Student: What is the target, and where does the binder sit?

Tutor: It is the small ribosomal subunit protein uS7c from Pleurastrum terricola. A 92-residue minibinder lays its second and third helices against a mostly helical patch.

Student: The target sequence is MSRRRTPKKRVIAPDALYNSVLVHTIVNHLMKKGKKSLAYMMFYETLSEIKQKTEQDPLEVIQKAVNNVRPLVIVKSRRVSGSTRQVPLSVDYEIGVALAIRWILAACRKRVGKSMISKMTNEFLDASKNIGNAIRKKDEIAKMAQANRAYARF

The starting binder is DDEEYKEYIDLIKEAKRMLKALEKNPKRLPSDYVNNEIINIFALLGEVRKALKKAKSDSPDVVYLAKGYKELKAEATKFIVKFYKEEEEKLQ

Tutor: All the structures and effects on binding we discuss are computed, and none is measured. Each mutant is compared with the parent sequence, the best so far.

Student: Does threonine in place of Ile80 make this binder stickier to the target?

Tutor: No, it is predicted to be far less sticky. Ile80 packs against target Tyr40 and Tyr44, while the mutant has no reliable pose. Smaller, polar threonine probably covers those rings poorly.

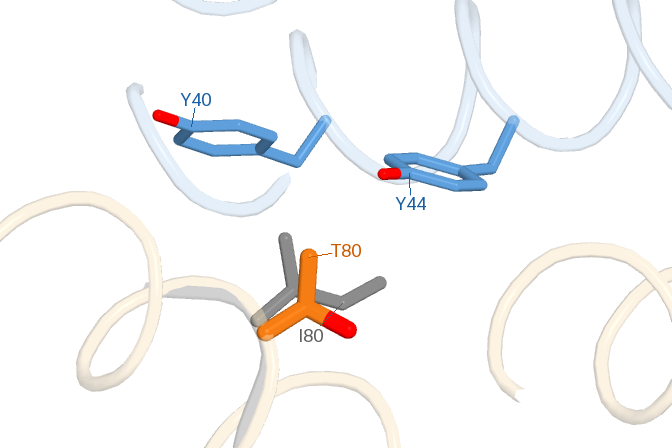
Threonine in place of Ile80 near Tyr40 and Tyr44, with the old side chain gray, the new one orange and target residues blue. These views use one predicted model apiece and draw its polar contacts as dashes; the text follows the consensus of the predictions, so the two can differ.

Student: Do phenylalanine in place of Asp32 and glutamate in place of Lys73 improve binding?

Tutor: No, predicted binding is much worse. In the parent, Asp32 hydrogen-bonds to target Asn19, and Lys73 touches target Met41 and forms a salt bridge with Glu45. No convincing pose remains. Glutamate may repel Glu45, but either substitution could be responsible.

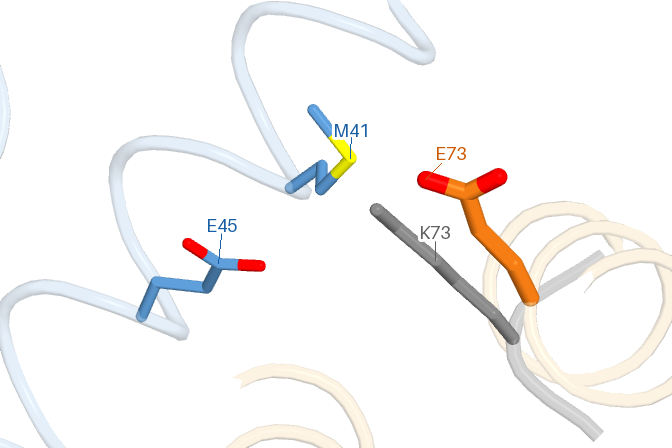
Glutamate in place of Lys73, with target Met41 and Glu45.

Student: What's methionine in place of Ile38 likely to do to binding?

Tutor: Likely diminish it. Both residues pack against target Tyr44, and target Glu45 trades its salt bridge from binder Lys73 to Arg49. Branched isoleucine may hold the ring more firmly than flexible methionine.

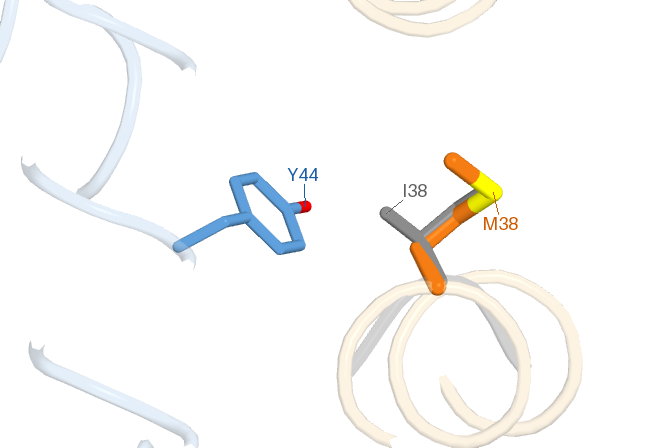
Methionine in place of Ile38, with target Tyr44.

Student: Does methionine in place of Glu88 make the binder stickier?

Tutor: Yes, stickier in the prediction, and this becomes the parent sequence. Glutamate rests on target His24 alone, whereas methionine also reaches Ser20 and Val21, which plausibly suit an uncharged, greasy chain. Binder Glu87 gains a hydrogen bond to Ser20 too.

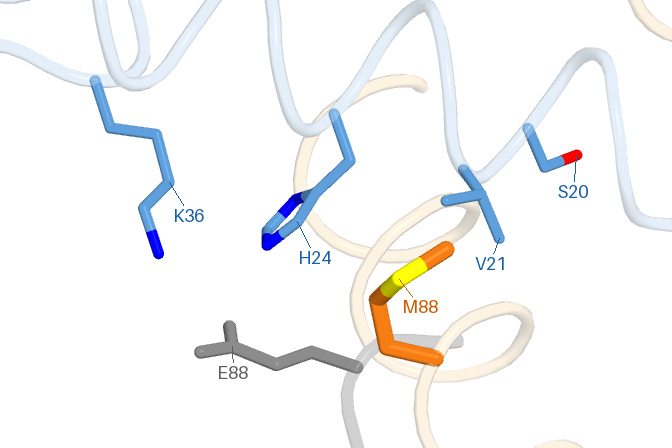
Methionine in place of Glu88, with target Ser20, Val21, His24 and Lys36.

Student: Do methionine in place of Asp32 and threonine in place of Phe42 improve binding?

Tutor: No, they make computed binding far worse. Met32 only grazes target Ala16 and Asn19, losing aspartate's hydrogen bond. Thr42 keeps target Tyr44 and Glu45 but misses Met41, which phenylalanine reaches. Either loss may matter.

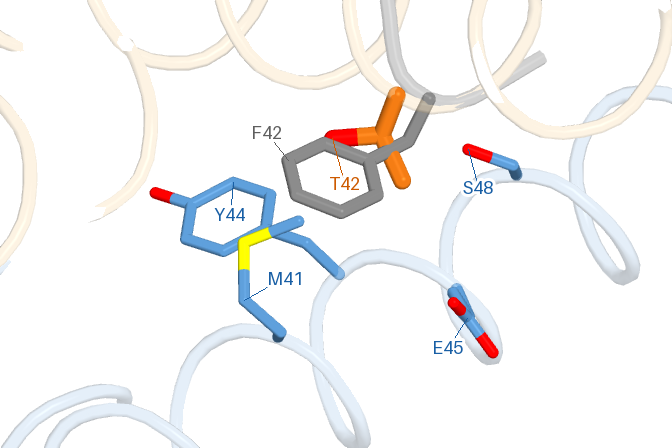
Threonine in place of Phe42, with target Met41, Tyr44, Glu45 and Ser48.

Student: What are leucine in place of Thr77 and aspartate in place of Glu87 likely to do?

Tutor: Likely diminish binding greatly. Position 77 switches from target Ser37 to Met41. Asp87 keeps the hydrogen bond to target Ser20 but no longer packs there, nor does binder Met88. This pair cannot tell us which substitution costs more.

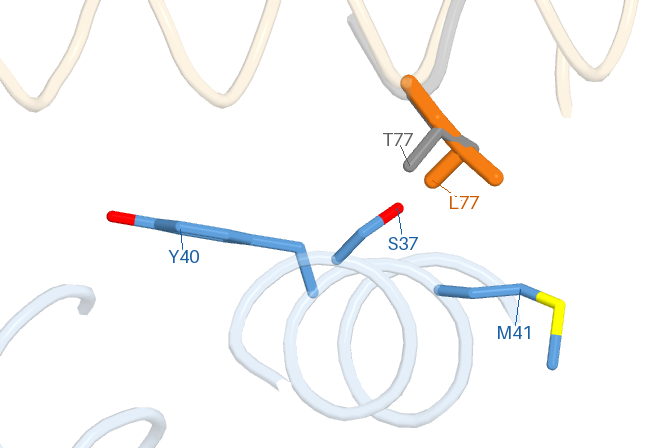
Leucine in place of Thr77, with target Ser37, Tyr40 and Met41.

Student: Does methionine in place of Lys73 make the binder stickier?

Tutor: No, the prediction is far less sticky. Methionine still meets target Met41 but cannot form a salt bridge with Glu45, and the pose shifts. That charge pair may help position this particular parent.

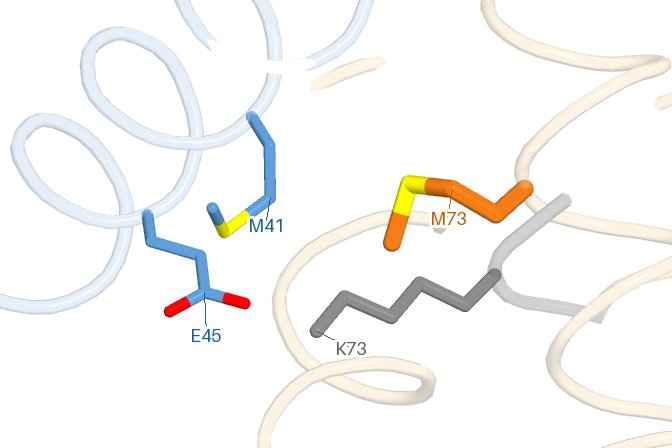
Methionine in place of Lys73, with target Met41 and Glu45.

Student: Does aspartate in place of Asn40 improve binding?

Tutor: No, it makes predicted binding much worse. Asn40 hydrogen-bonds to target Lys51, and the mutant has no dependable pose. An acid might seem to suit lysine, but target Asp57 lies in the same region and could repel it.

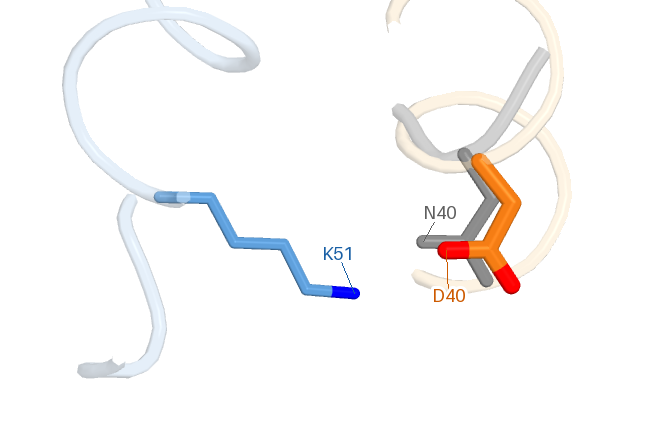
Aspartate in place of Asn40, overlaid on the parent's pose, with target Lys51.

Student: What are histidine in place of Asn36 and lysine in place of Glu47 likely to do?

Tutor: Likely enhance binding, and both enter the parent sequence. Asn36 hardly reaches target Lys51, while histidine hydrogen-bonds to Asp57 and packs against it and Leu59. Lys47 gives up glutamate's hydrogen bond to target Gln52. Histidine's hold on the loop is an appealing explanation, but neither substitution is tested alone.

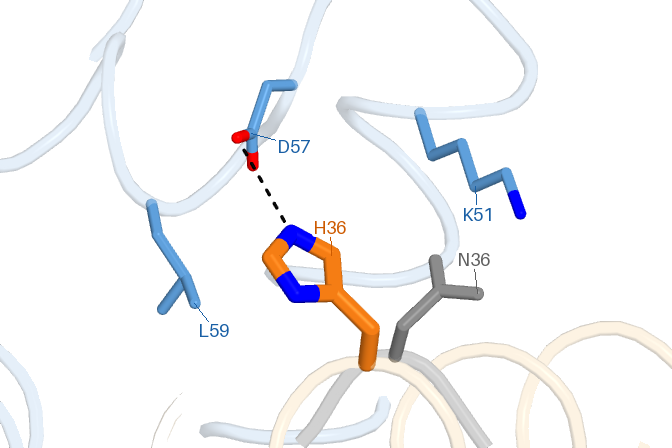
Histidine in place of Asn36, with target Lys51, Asp57 and Leu59.

Student: Does threonine in place of Phe83 make the binder stickier?

Tutor: No, less sticky, as modelled. Phenylalanine only brushes target Ser20, and threonine makes no lasting contact. Binder Glu87 and Met88 also lose Ser20, so the ring may support its neighbors.

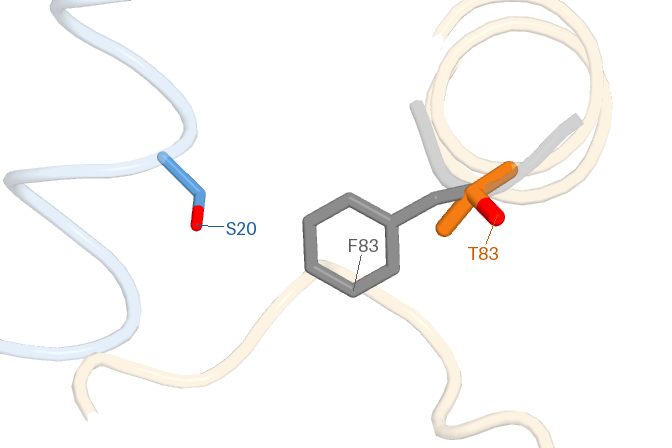
Threonine in place of Phe83, with target Ser20.

Student: Do valine in place of Ala43 and methionine in place of Lys73 improve binding?

Tutor: Yes, in the prediction, and both are carried forward. Alanine offers a backbone hydrogen bond to target Gln52, whereas valine packs against Ser48, Lys51 and Gln52. Met73 again keeps target Met41 and loses the salt bridge. Since it does badly alone in an earlier parent, valine's packing may compensate, though the background has changed too.

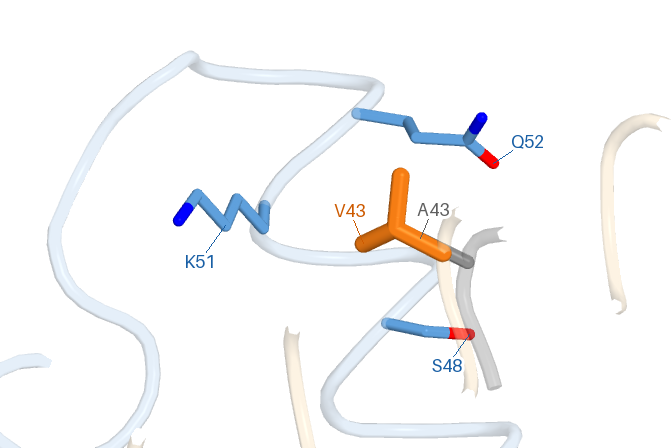
Valine in place of Ala43, with target Ser48, Lys51 and Gln52.

Student: What are valine in place of Ile38 and alanine in place of Ile80 likely to do?

Tutor: Likely diminish binding sharply. Both isoleucines press on target Tyr44, with Ile80 also on Tyr40, and no trustworthy pose survives. Shrinking both probably leaves the rings poorly covered.

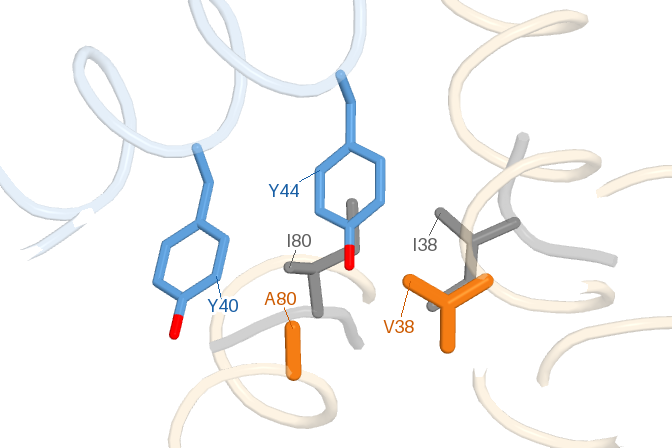
Alanine in place of Ile80 and valine in place of Ile38, with target Tyr40 and Tyr44.

Student: Does glutamine in place of Glu87 make the binder stickier?

Tutor: No, it is predicted to be about equally sticky, so the parent stays. Glutamine leaves target Ser20 and just skims Leu17, while binder Ser31 picks up a hydrogen bond to Ser20. Glutamate's charge and hydrogen bond seem dispensable.

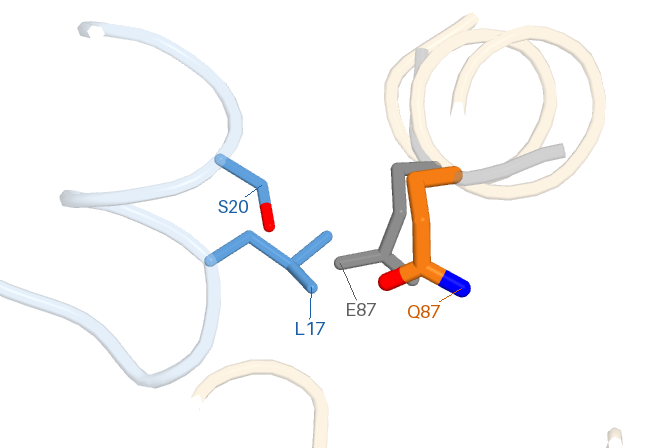
Glutamine in place of Glu87, with target Leu17 and Ser20.

Student: Do threonine in place of Ile39 and arginine in place of Lys90 improve binding?

Tutor: No, modelled binding is worse. Ile39 nestles among target Tyr44, Leu47, Pro58 and Leu59, but Thr39 meets Leu72 in a different pose. Arg90 loses lysine's contact with target Leu17. Polar threonine may suit that greasy pocket poorly, though arginine could contribute.

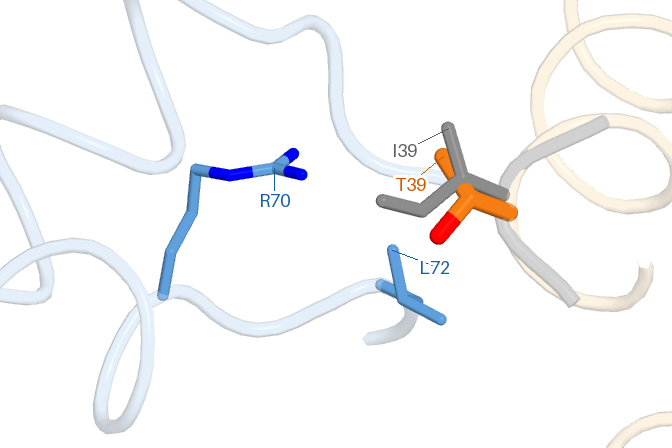
Threonine in place of Ile39, with the parent superimposed, near target Arg70 and Leu72.

Student: What's asparagine in place of Lys47 likely to do?

Tutor: Likely diminish binding a great deal. Lysine scarcely touches target Gln52, whereas asparagine hydrogen-bonds to it, and binder His36 loses target Leu59. These contacts don't explain so large a drop.

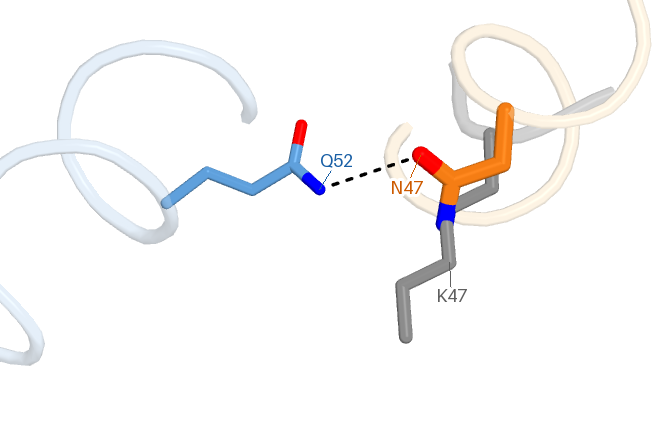
Asparagine in place of Lys47, with target Gln52.

Student: Does tyrosine in place of Ile39 make the binder stickier?

Tutor: No, far less sticky by prediction. The binder docks differently, with tyrosine against target Arg70 and Leu72. The ring is probably too bulky for isoleucine's pocket.

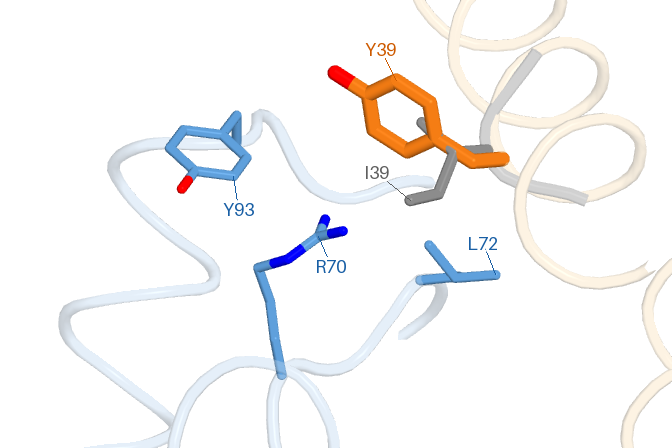
Tyrosine in place of Ile39, with the parent superimposed, near target Arg70, Leu72 and Tyr93.

Student: Does aspartate in place of Glu87, by itself, improve binding?

Tutor: No, it makes predicted binding far worse. Contact with target Ser20 gives way to a salt bridge with Lys35 in another pose. Since glutamine is tolerated, side-chain length or aspartate's poorer fit in helices may be the issue.

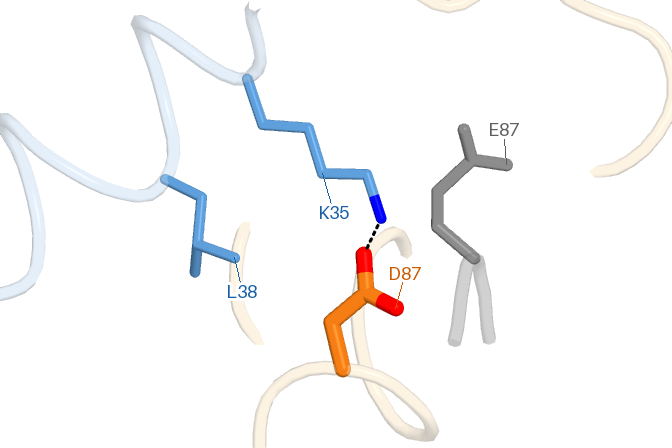
Aspartate in place of Glu87, with the parent superimposed, near target Lys35 and Leu38.

Student: What are histidine in place of Lys50 and phenylalanine in place of Ile80 likely to do?

Tutor: Likely diminish binding severely. His50 loses a faint contact with target Gln52. Phe80 still packs on target Tyr40 and Tyr44, but binder Lys90 and Leu91 let go of target Leu17. The larger ring may nudge the helix, though histidine's part is unknown.

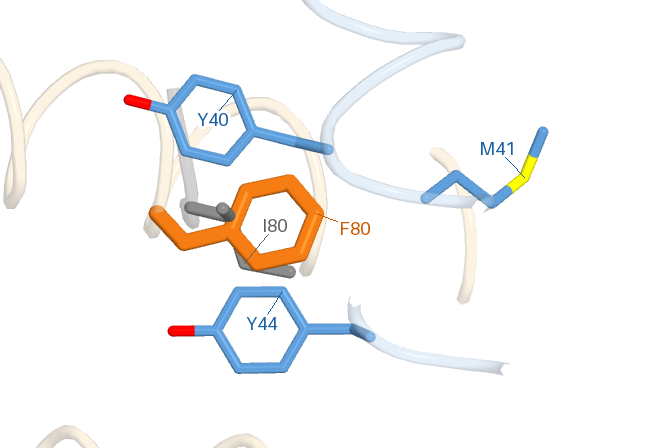
Phenylalanine in place of Ile80, with target Tyr40, Met41 and Tyr44.

Student: Which design is best overall?

Tutor: The one carrying His36, Val43, Lys47, Met73 and Met88, predicted to bind far better than the start: DDEEYKEYIDLIKEAKRMLKALEKNPKRLPSDYVNHEIINIFVLLGKVRKALKKAKSDSPDVVYLAKGYKELMAEATKFIVKFYKEEMEKLQ

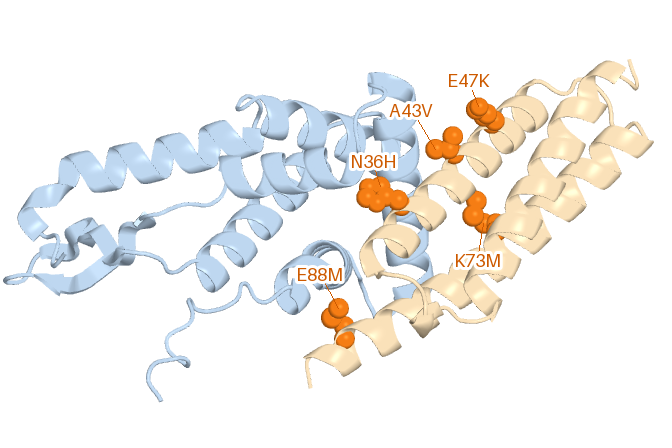
The final complex, with the target pale blue, the binder pale orange and side chains that differ from the start as orange spheres.

Student: What does this target want from a binder?

Tutor: The predictions favor a hydrophobic core around target Tyr40 and Tyr44, made of binder Ile38, Ile39 and Ile80 with aromatic Phe42 and Tyr84. Around it they favor methionine at 88 beside target Val21 and His24, neutral Asn40 facing target Lys51, Phe83, and glutamate or glutamine at 87. His36 at the target's loop is favored together with Lys47, and Val43 together with Met73.

They disfavor smaller, bulkier or polar replacements for the core isoleucines, aspartate at 40 or 87, asparagine at 47, and removing the charge at 73 with no other change.